The starting design is an antibody Fv that sits over a short helix and its flanking loops on a Tox-PAAR-like domain-containing protein from Candidatus Paracaedibacteraceae. All structures and binding effects here are computed rather than measured.

Target: MAQLLVNNAIMMCSFGSAPCNLVVLDPTVQGGNNPMANIMDYVFPTNISGFKMCTSPGNPSVAAKFGAPSPCSPVISAPWAPGIPDVLVRNMPAVDNTCMLNCGFGGVINVNFAGQVNDMAT

Starting design: VH: QVQLLQGGAGLLKPSETLSLTCAVYGGSLKGVYISWIRQPPGKGLEWIGEINDKGDTNYNPSLESRISISVDTSKNQVFLRVRFVTAADTAVYFCSGVVLDLRTGRVARIWGQGTMVTVSS VL: DIVMTQSPLSLPVTPGEPASISCRSSQSLLDEYGYTLLVWYLQKPGQAPHLLIYLVSRRASGVPGRFSGSGSGTDFTLKISRVEVEDVGVYYCMQATPESQTFGQGTKLEIK

Folding the sequences together gives this model.
């Protein structure tokens, strides 16, 4: 059973130093009294503010510091995948806690907590 | 094997603008910071500044008012301009990049061939 | 501005003997995340500098095991366990903050 993502879902990047809360601004569709996310809620910095420090070897700022951490400024050019195509939020597939994002610097963004426990997908 | 090839004129008069180019071969500028570093004859190294493929720059504070570094990613080129040159700007100018060598997992620094710039009175 | 001071400025050595070069910064190079961005270069005669050591003690790609780096805070050392003739040149330490980089004045290593 997978949990649907809402505002304040907790995410983590594989190269990040700290988790990040998902920001979903449009309250039109809600789960557990929080705005529900769709696959298009992946924009830096609007939806995703960053994971504090980055250690990715594919990050040019990390390379410039000889491999030391650099502030996270993620490059996310594709929506959450795979999404839930039969559950629509604002006319786009919903997102659950098994979905992922890829950062252009090689990081994988996973969900640690969906922000709610009541709304599930199968 | 990424290589850096420098271009630009090396003989200037005082007050002129120094213009140098750094072309990247065997790879792209994506994910690379390019630095400019100079060395007056018989002297030590001085960092001038750096730029990434997004155009973000950092400059040596002592030179910041006179320098600009720019990038053209479609041509894989980085540019250095130094305005109002004096005899103190006479040096070998290097462009350089810090990269991760994926075969070893260790950092490497690559350098252009250097350009001798002479500012004659 | 962080000032990097090397000693000695000239280091004559006999091949096969060890060598040690000191670098001191005007302020601690330890950042808030526990990293120290201290770097060593060798500039052989007529060449651009090449990277030897980064993050105080990590050898760069292709650097022989006879080179080692150590230190913390403001005091750093480059050691060559057995000097070879090809090690001749000028050694520079460098600090690298996010905003700027500063080189030491250099140490010329030469064969006696």
């Amino acid at each position: 059973m997978a949990q649907l993502l809402v505002n304040n879902a907790i995410m983590m990047c594989s190269f990040g130093s700290a988790p990040c809360n998902l920001v979903v601004l449009d309250p039109t569709v809600q789960g557990g009294n929080n705005p529900m996310a769709n696959i298009m809620d992946y924009v830096f910095p609007t939806n995703i503010s960053g994971f504090k420090m980055c250690t990715s070897p594919g990050n040019p700022s990390v390379a410039a510091k000889f491999g030391a951490p650099s502030p996270c400024s993620p490059v996310i050019s594709a929506p959450w995948a795979p999404g839930i195509p039969d559950v629509l939020v604002r006319n786009m597939p919903a997102v659950d806690n098994t979905c992922m994002l890829n950062c252009g610097f090689g990081g994988v963004i996973n969900v640690n907590f969906a922000g709610q426990v009541n709304d599930m997908a199968t | 094997q990424v290589q850096l090839l420098q271009g630009g004129a090396g003989l200037l008069k005082p007050s002129e603008t120094l213009s140098l180019t750094c072309a990247v071969y065997g790879g792209s500028l994506k994910g690379v910071y390019i630095s400019w570093i100079r060395q007056p004859p018989g002297k030590g190294l001085e960092w001038i500044g750096e730029i990434n493929d997004k155009g973000d720059t950092n400059y040596n504070p002592s030179l910041e008012s006179r320098i600009s570094i720019s990038v053209d990613t479609s041509k894989n080129q980085v540019f250095l301009r130094v305005r109002f040159v004096t005899a103190a700007d006479t040096a070998v100018y290097f462009c350089s990049g810090v990269v991760l060598d994926l075969r070893t997992g260790r950092v490497a620094r690559i350098w252009g061939q250097g350009t001798m710039v002479t500012v004659s009175s | 501005d962080i000032v990097m001071t090397q000693s000695p400025l000239s280091l004559p050595v006999t091949p096969g003997e060890p060598a040690s070069i000191s670098c001191r910064s005007s302020q601690s190079l330890l950042d808030e995340y526990g990293y120290t961005l201290l770097v060593w270069y060798l500039q052989k005669p007529g060449q651009a500098p090449h990277l030897l050591i980064y993050l105080v003690s990590r050898r760069a790609s292709g650097v022989p095991g006879r080179f080692s780096g150590s230190g913390s805070g403001t005091d750093f050392t480059l050691k060559i366990s057995r000097v070879e003739v090809e090690d001749v040149g000028v050694y520079y330490c460098m600090q690298a903050t996010p905003e700027s980089q500063t080189f030491g004045q250099g140490t010329k290593l030469e064969i006696k």

Numbering runs sequentially along each chain and follows no antibody scheme. Target Phe66, just past the helix, nestles among heavy Val98 and light Val39, Leu51, Tyr54, Met94 and Ala96. In CDR-L1, light Tyr33, Tyr35 and Leu37 rest on target Met53, Pro69 and Ala68, respectively. Heavy Tyr33 meets the target helix at Ala64, and heavy Leu100 lies against target Pro57.

Trial 1 changes heavy tyrosine 33 to leucine and light glutamine 101 to arginine, and what this produces is tighter predicted binding. The leucine keeps the contact with target Ala64, while the arginine hydrogen-bonds to that residue's backbone, where the shorter glutamine had no stable contact. The pose shifts: light Asp31 forms a salt bridge with target Lys65, light Tyr33 reaches target Pro71, and light Tyr41 meets target Phe66. Heavy Val98 leaves target Phe66, and light Leu37 leaves target Ala68. The new polar interactions plausibly help, but the credit cannot be divided between the mutations. Both are carried forward.

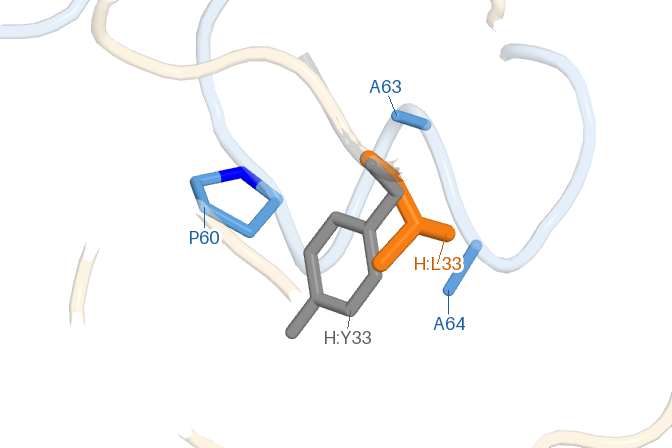
Heavy tyrosine 33 (gray, laid onto the new pose) to leucine (orange), with target Pro60, Ala63 and Ala64 (blue). Here and below, any dashes link polar atoms that lie close in one sampled model; the description keeps to bonds found in a majority of the models.

In trial 2, the variant with light tyrosine 33 to phenylalanine and light leucine 37 to isoleucine is predicted to bind less avidly than the best design so far. Phenylalanine still covers target Met53 and Pro71, and isoleucine touches target Phe66 as well as Lys65. However, the light Asp31 salt bridge breaks, and light Tyr41 and Ala96 lose target Phe66. These indirect losses may explain why such conservative substitutions are costly. Neither is kept.

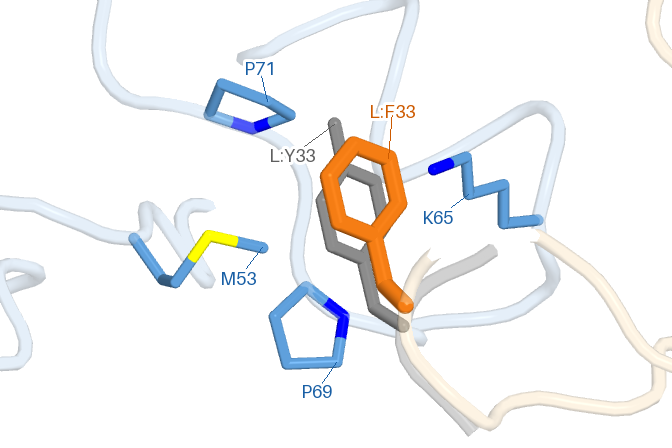
Light tyrosine 33 to phenylalanine, with target Met53, Lys65, Pro69 and Pro71.

In trial 3, changing heavy leucine 33 to tryptophan and light arginine 101 to tyrosine greatly weakens predicted binding. No reliable pose emerges, so the new contacts cannot be read. Both old residues met target Ala64, and two bulky rings may simply not fit against the helix. Leucine and arginine stay.

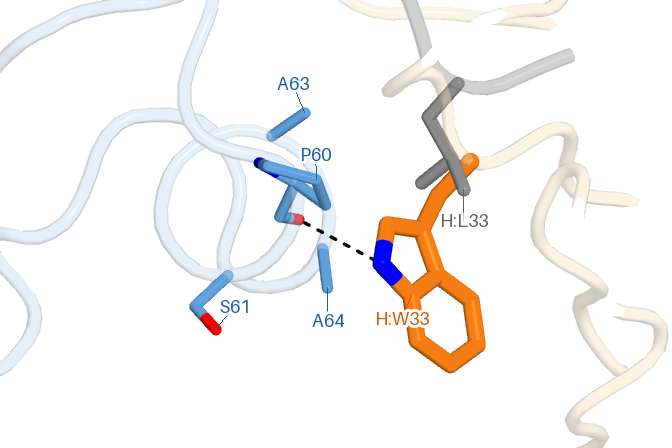
Heavy leucine 33 to tryptophan, with target Pro60, Ser61, Ala63 and Ala64.

For trial 4, heavy asparagine 52 to arginine with light tyrosine 54 to leucine, the computed affinity improves. Asparagine only grazed target Pro60, whereas the long arginine side chain lies against its ring. Light Leu54, a framework residue, maintains the contact with target Phe66, although light Tyr41 loses its own. Better coverage of the start of the helix is a reasonable explanation, but either mutation could contribute. Both are retained.

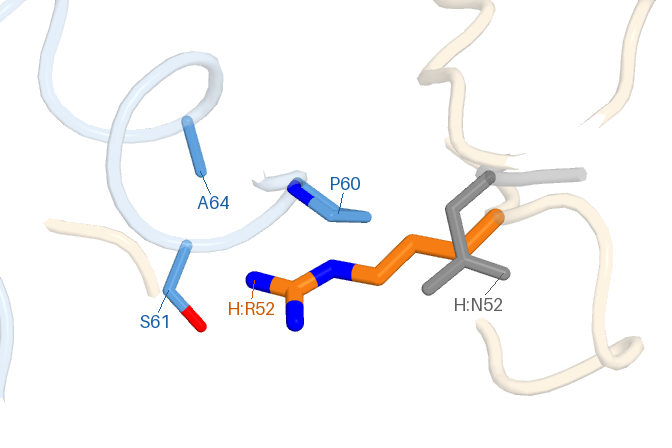
Heavy asparagine 52 to arginine, with target Pro60, Ser61 and Ala64.

Trial 5 takes light tyrosine 33 to glycine and light tyrosine 35 to glutamine, and the result is much weaker modelled binding. Glycine gives up target Pro71 and hardly reaches Met53, while glutamine holds target Ala68 but loses Pro69. Aromatic faces pair well with proline rings, so uncovering both prolines probably accounts for the drop. The tyrosines stay.

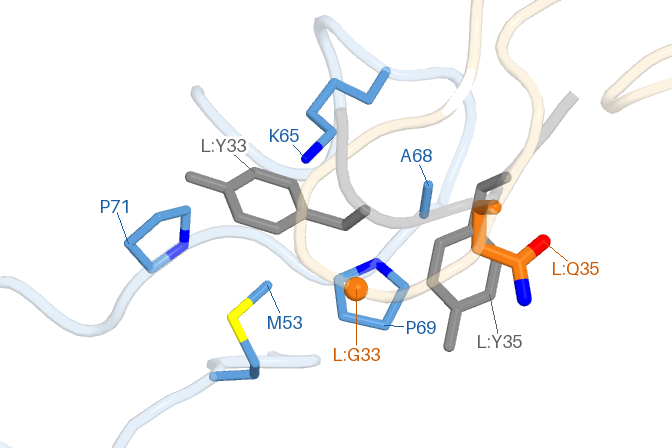
Light tyrosine 33 to glycine and tyrosine 35 to glutamine, with target Met53, Lys65, Ala68, Pro69 and Pro71.

The trial 6 variant, heavy leucine 29 to tyrosine with heavy glycine 31 to proline, is expected to bind more avidly than the best design so far. Neither new residue touches the target consistently, and the glycine's faint contact with target Gly58 and Pro60 disappears. The gains lie elsewhere: heavy Val32 settles onto those same residues, and heavy Leu100 onto target Phe105. Proline restricts a backbone that glycine leaves flexible, so the pair may act by reshaping CDR-H1. Both mutations go forward.

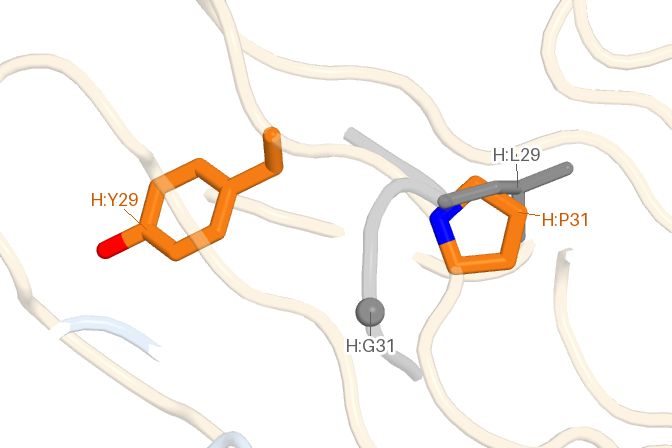
Heavy leucine 29 to tyrosine and glycine 31 to proline, with the old binder laid onto the new pose.

In trial 7, changing heavy leucine 102 to lysine and light leucine 55 to isoleucine has essentially no effect on predicted binding. Isoleucine covers target Gly67 and Ala68 just as leucine did. Lysine largely withdraws from target Gly104, suggesting that this contact contributes little. Neither mutation is adopted.

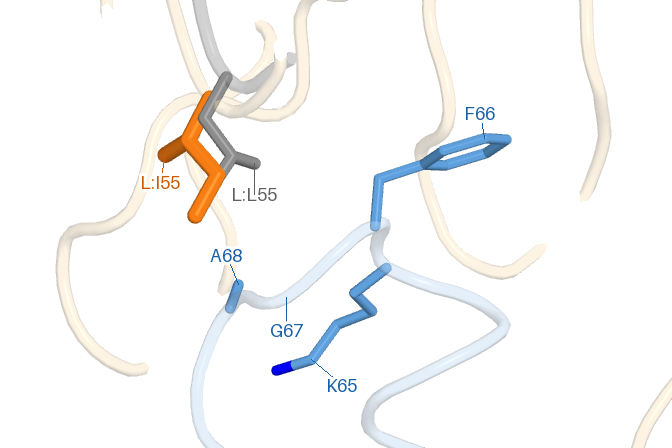
Light leucine 55 to isoleucine, with target Lys65, Phe66, Gly67 and Ala68.

With light tyrosine 33 to lysine and light arginine 58 to tyrosine, in trial 8, the predicted affinity declines steeply. The old tyrosine covered target Met53 and Pro71, while the arginine only brushed target Gly67. The variant cannot be placed with confidence, so it is only a guess that trading a ring for a positive charge near target Lys65 does the damage. The pair is dropped.

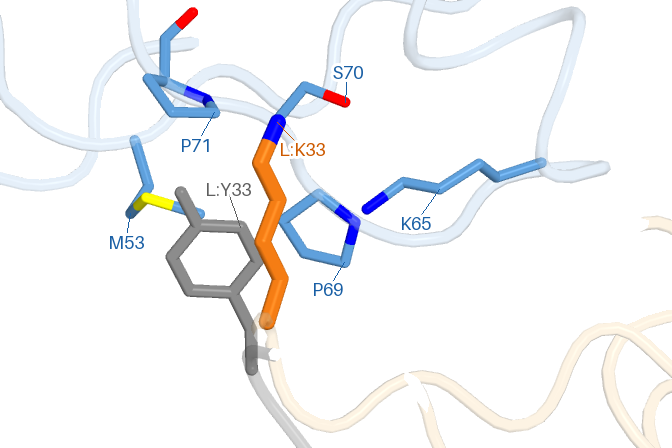
Light tyrosine 33 to lysine, laid onto the earlier design's pose, with target Met53, Lys65, Pro69, Ser70 and Pro71.

Trial 9 changes heavy leucine 102 to isoleucine and light arginine 58 to threonine, and what comes out is practically unaltered computed binding. The respective contacts with target Gly104 and, more faintly, Gly67 both lapse, so they appear dispensable. This also casts more suspicion on the lysine in trial 8, though threonine cannot stand in for tyrosine at light 58. The best design so far stands.

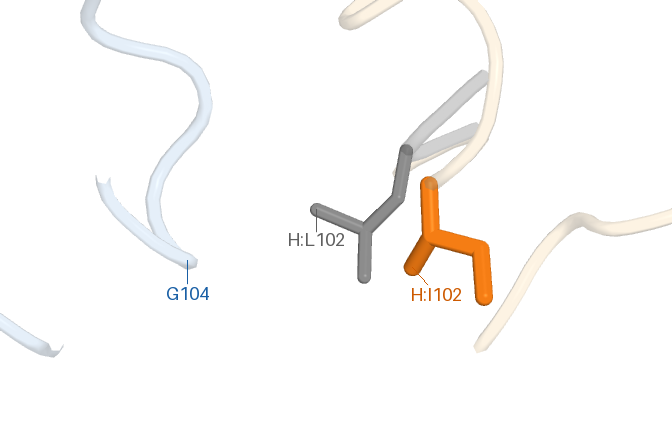
Heavy leucine 102 to isoleucine, with target Gly104.

In trial 10, the variant carrying heavy arginine 52 to lysine and heavy leucine 102 to proline is predicted to bind about as well as the best design so far. Lysine keeps the packing against target Pro60 but lacks arginine's hydrogen bond to target Ser61, and proline leaves target Gly104. A long side chain at heavy 52 may therefore matter more than that hydrogen bond. Neither change is kept.

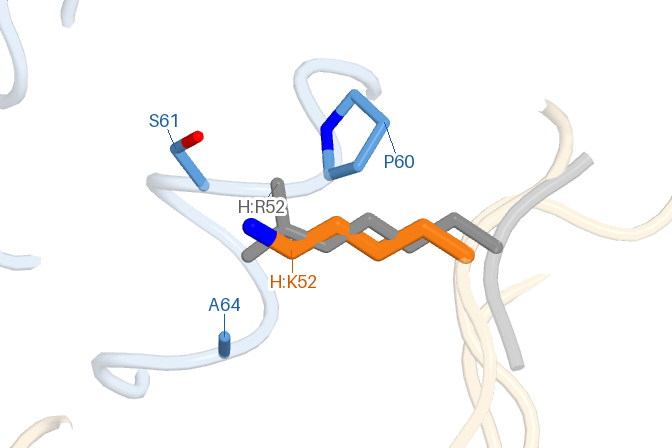
Heavy arginine 52 to lysine, with target Pro60, Ser61 and Ala64.

In trial 11, mutating heavy leucine 100 to alanine and heavy arginine 109 to leucine weakens modelled binding. Alanine falls short of target Phe105 and only skims Gly58. Heavy Leu109 still meets target Phe66 but cannot donate arginine's hydrogen bond to the backbone of target Ala63, and heavy Leu102 slips off target Gly104. CDR-H3 thus loses both nonpolar packing and a polar anchor, either of which could be responsible. The variant is set aside.

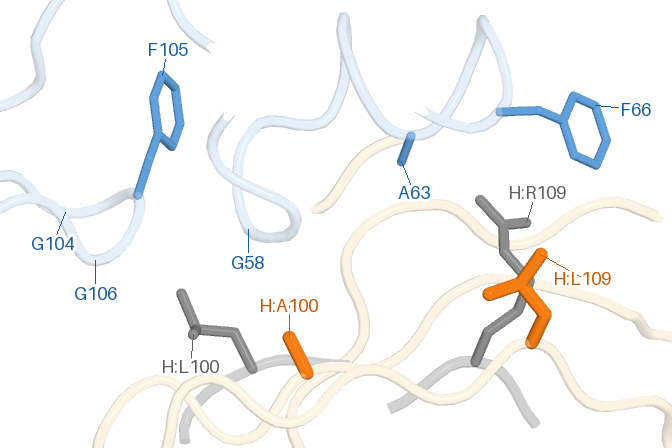
Heavy leucine 100 to alanine and arginine 109 to leucine, with target Gly58, Ala63, Phe66, Gly104, Phe105 and Gly106.

For trial 12, heavy valine 32 to tyrosine with light leucine 37 to glutamate, the expected affinity falls. Tyrosine keeps target Pro60 and exchanges Gly58 for packing and a hydrogen bond at Ser61. Glutamate touches target Lys65, as leucine did, and adds Ala68, but forms no salt bridge. The pose shifts, bringing heavy Val98 onto target Pro60 and Ala64 and heavy Val107 onto target Gly58. Meanwhile heavy Arg52 loses target Pro60 and Ser61, and heavy Leu33 loses target Ala63. The new contacts apparently fail to repay those displaced, and the pair is discarded.

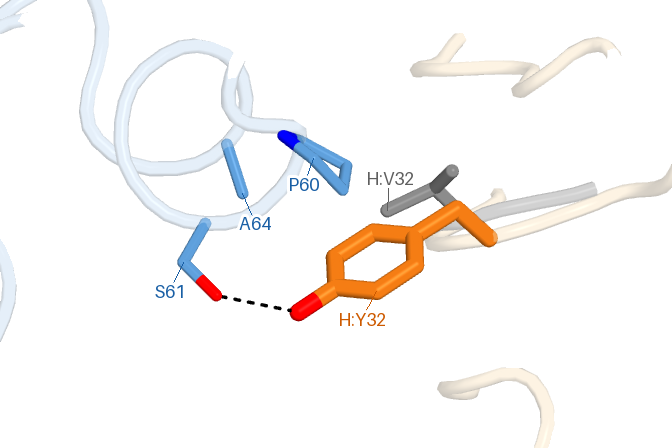
Heavy valine 32 to tyrosine, with the old binder laid onto the new pose beside target Pro60, Ser61 and Ala64.

Trial 13, light tyrosine 33 to leucine with light leucine 54 to isoleucine, yields much the same predicted binding. Light Leu33 retains target Met53 without reaching Pro71, and the isoleucine stays on target Phe66. A sizeable hydrophobic side chain seems sufficient at light 33, at least in this pairing. The best design so far is unchanged.

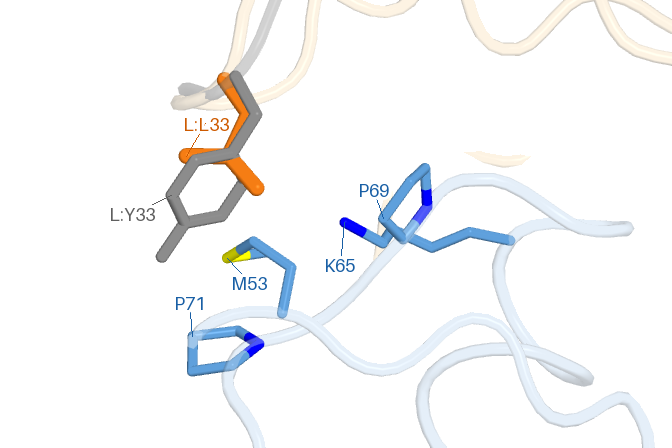
Light tyrosine 33 to leucine, with target Met53, Lys65, Pro69 and Pro71.

The trial 14 variant, light tyrosine 35 to valine with light alanine 96 to phenylalanine, is expected to bind far less avidly than the best design so far. Valine keeps target Ala68 but loses Pro69, while phenylalanine adds target Lys65 to alanine's contact with Phe66. Across the interface, heavy Val32, Leu100 and Leu102 lose target Gly58, Phe105 and Gly104, respectively. The new ring may wedge the target away from the heavy chain, though the missing tyrosine could matter as much. Neither mutation is retained.

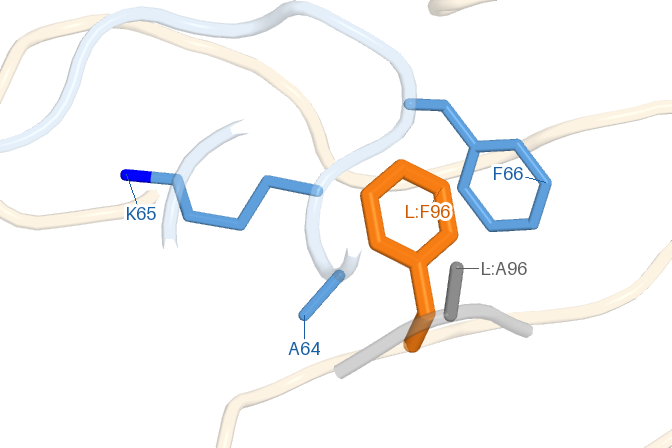
Light alanine 96 to phenylalanine, with target Ala64, Lys65 and Phe66.

In trial 15, changing heavy leucine 100 to proline and light leucine 37 to isoleucine leaves computed binding about level. Proline trades target Phe105 for Pro57 and Gly58, and isoleucine remains on target Lys65. Heavy Leu102 moves from target Gly104 to Pro57, which heavy Val107 vacates. Heavy Arg52 gains packing on target Ser61, as does light Leu55 on target Phe66. The light Asp31 salt bridge breaks, as it did with the same isoleucine in trial 2, but here new packing may compensate. The pair is not adopted.

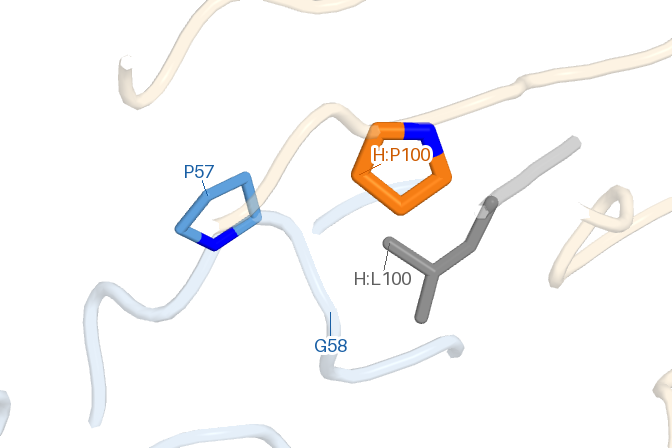
Heavy leucine 100 to proline, with the old binder laid onto the new pose beside target Pro57 and Gly58.

The best design overall comes from trial 6 and carries heavy Tyr29, Pro31, Leu33 and Arg52 with light Leu54 and Arg101. It is predicted to bind far better than the start, with moderate confidence in the modelled interface.

Final design: VH: QVQLLQGGAGLLKPSETLSLTCAVYGGSYKPVLISWIRQPPGKGLEWIGEIRDKGDTNYNPSLESRISISVDTSKNQVFLRVRFVTAADTAVYFCSGVVLDLRTGRVARIWGQGTMVTVSS VL: DIVMTQSPLSLPVTPGEPASISCRSSQSLLDEYGYTLLVWYLQKPGQAPHLLILLVSRRASGVPGRFSGSGSGTDFTLKISRVEVEDVGVYYCMQATPESRTFGQGTKLEIK

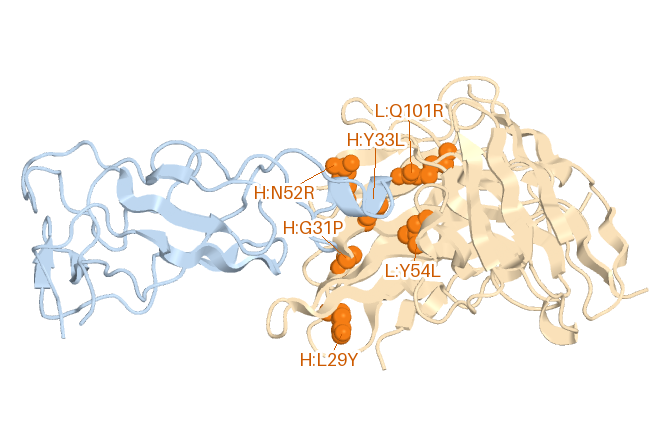
The final complex, with the target pale blue, the binder pale orange and side chains that differ from the start as orange spheres.

The predictions favor a binder that surrounds target Phe66 with nonaromatic, nonpolar side chains, here light Val39, Leu51, Leu54, Met94 and Ala96. Along the helix, they favor modest hydrophobic residues at heavy 32 and 33, a long side chain at heavy 52 against target Pro60, and arginines at light 101 and heavy 109 that reach the backbone of target Ala64 and Ala63. Light Asp31 complements target Lys65. The flanking loops suit tyrosine or leucine at light 33, tyrosine at light 35, and leucine or proline at heavy 100, with heavy Tyr29 and Pro31 perhaps supporting the fit indirectly. Heavy 102 tolerates varied chemistry.

Because the mutations come in pairs, the warnings about individual positions are inferences. The predictions argue against bulky rings at heavy 32 and 33 or light 96 and 101, against glycine or lysine at light 33 and glutamate at light 37, and against giving up the ring at light 35 or the packing and backbone hydrogen bond of CDR-H3.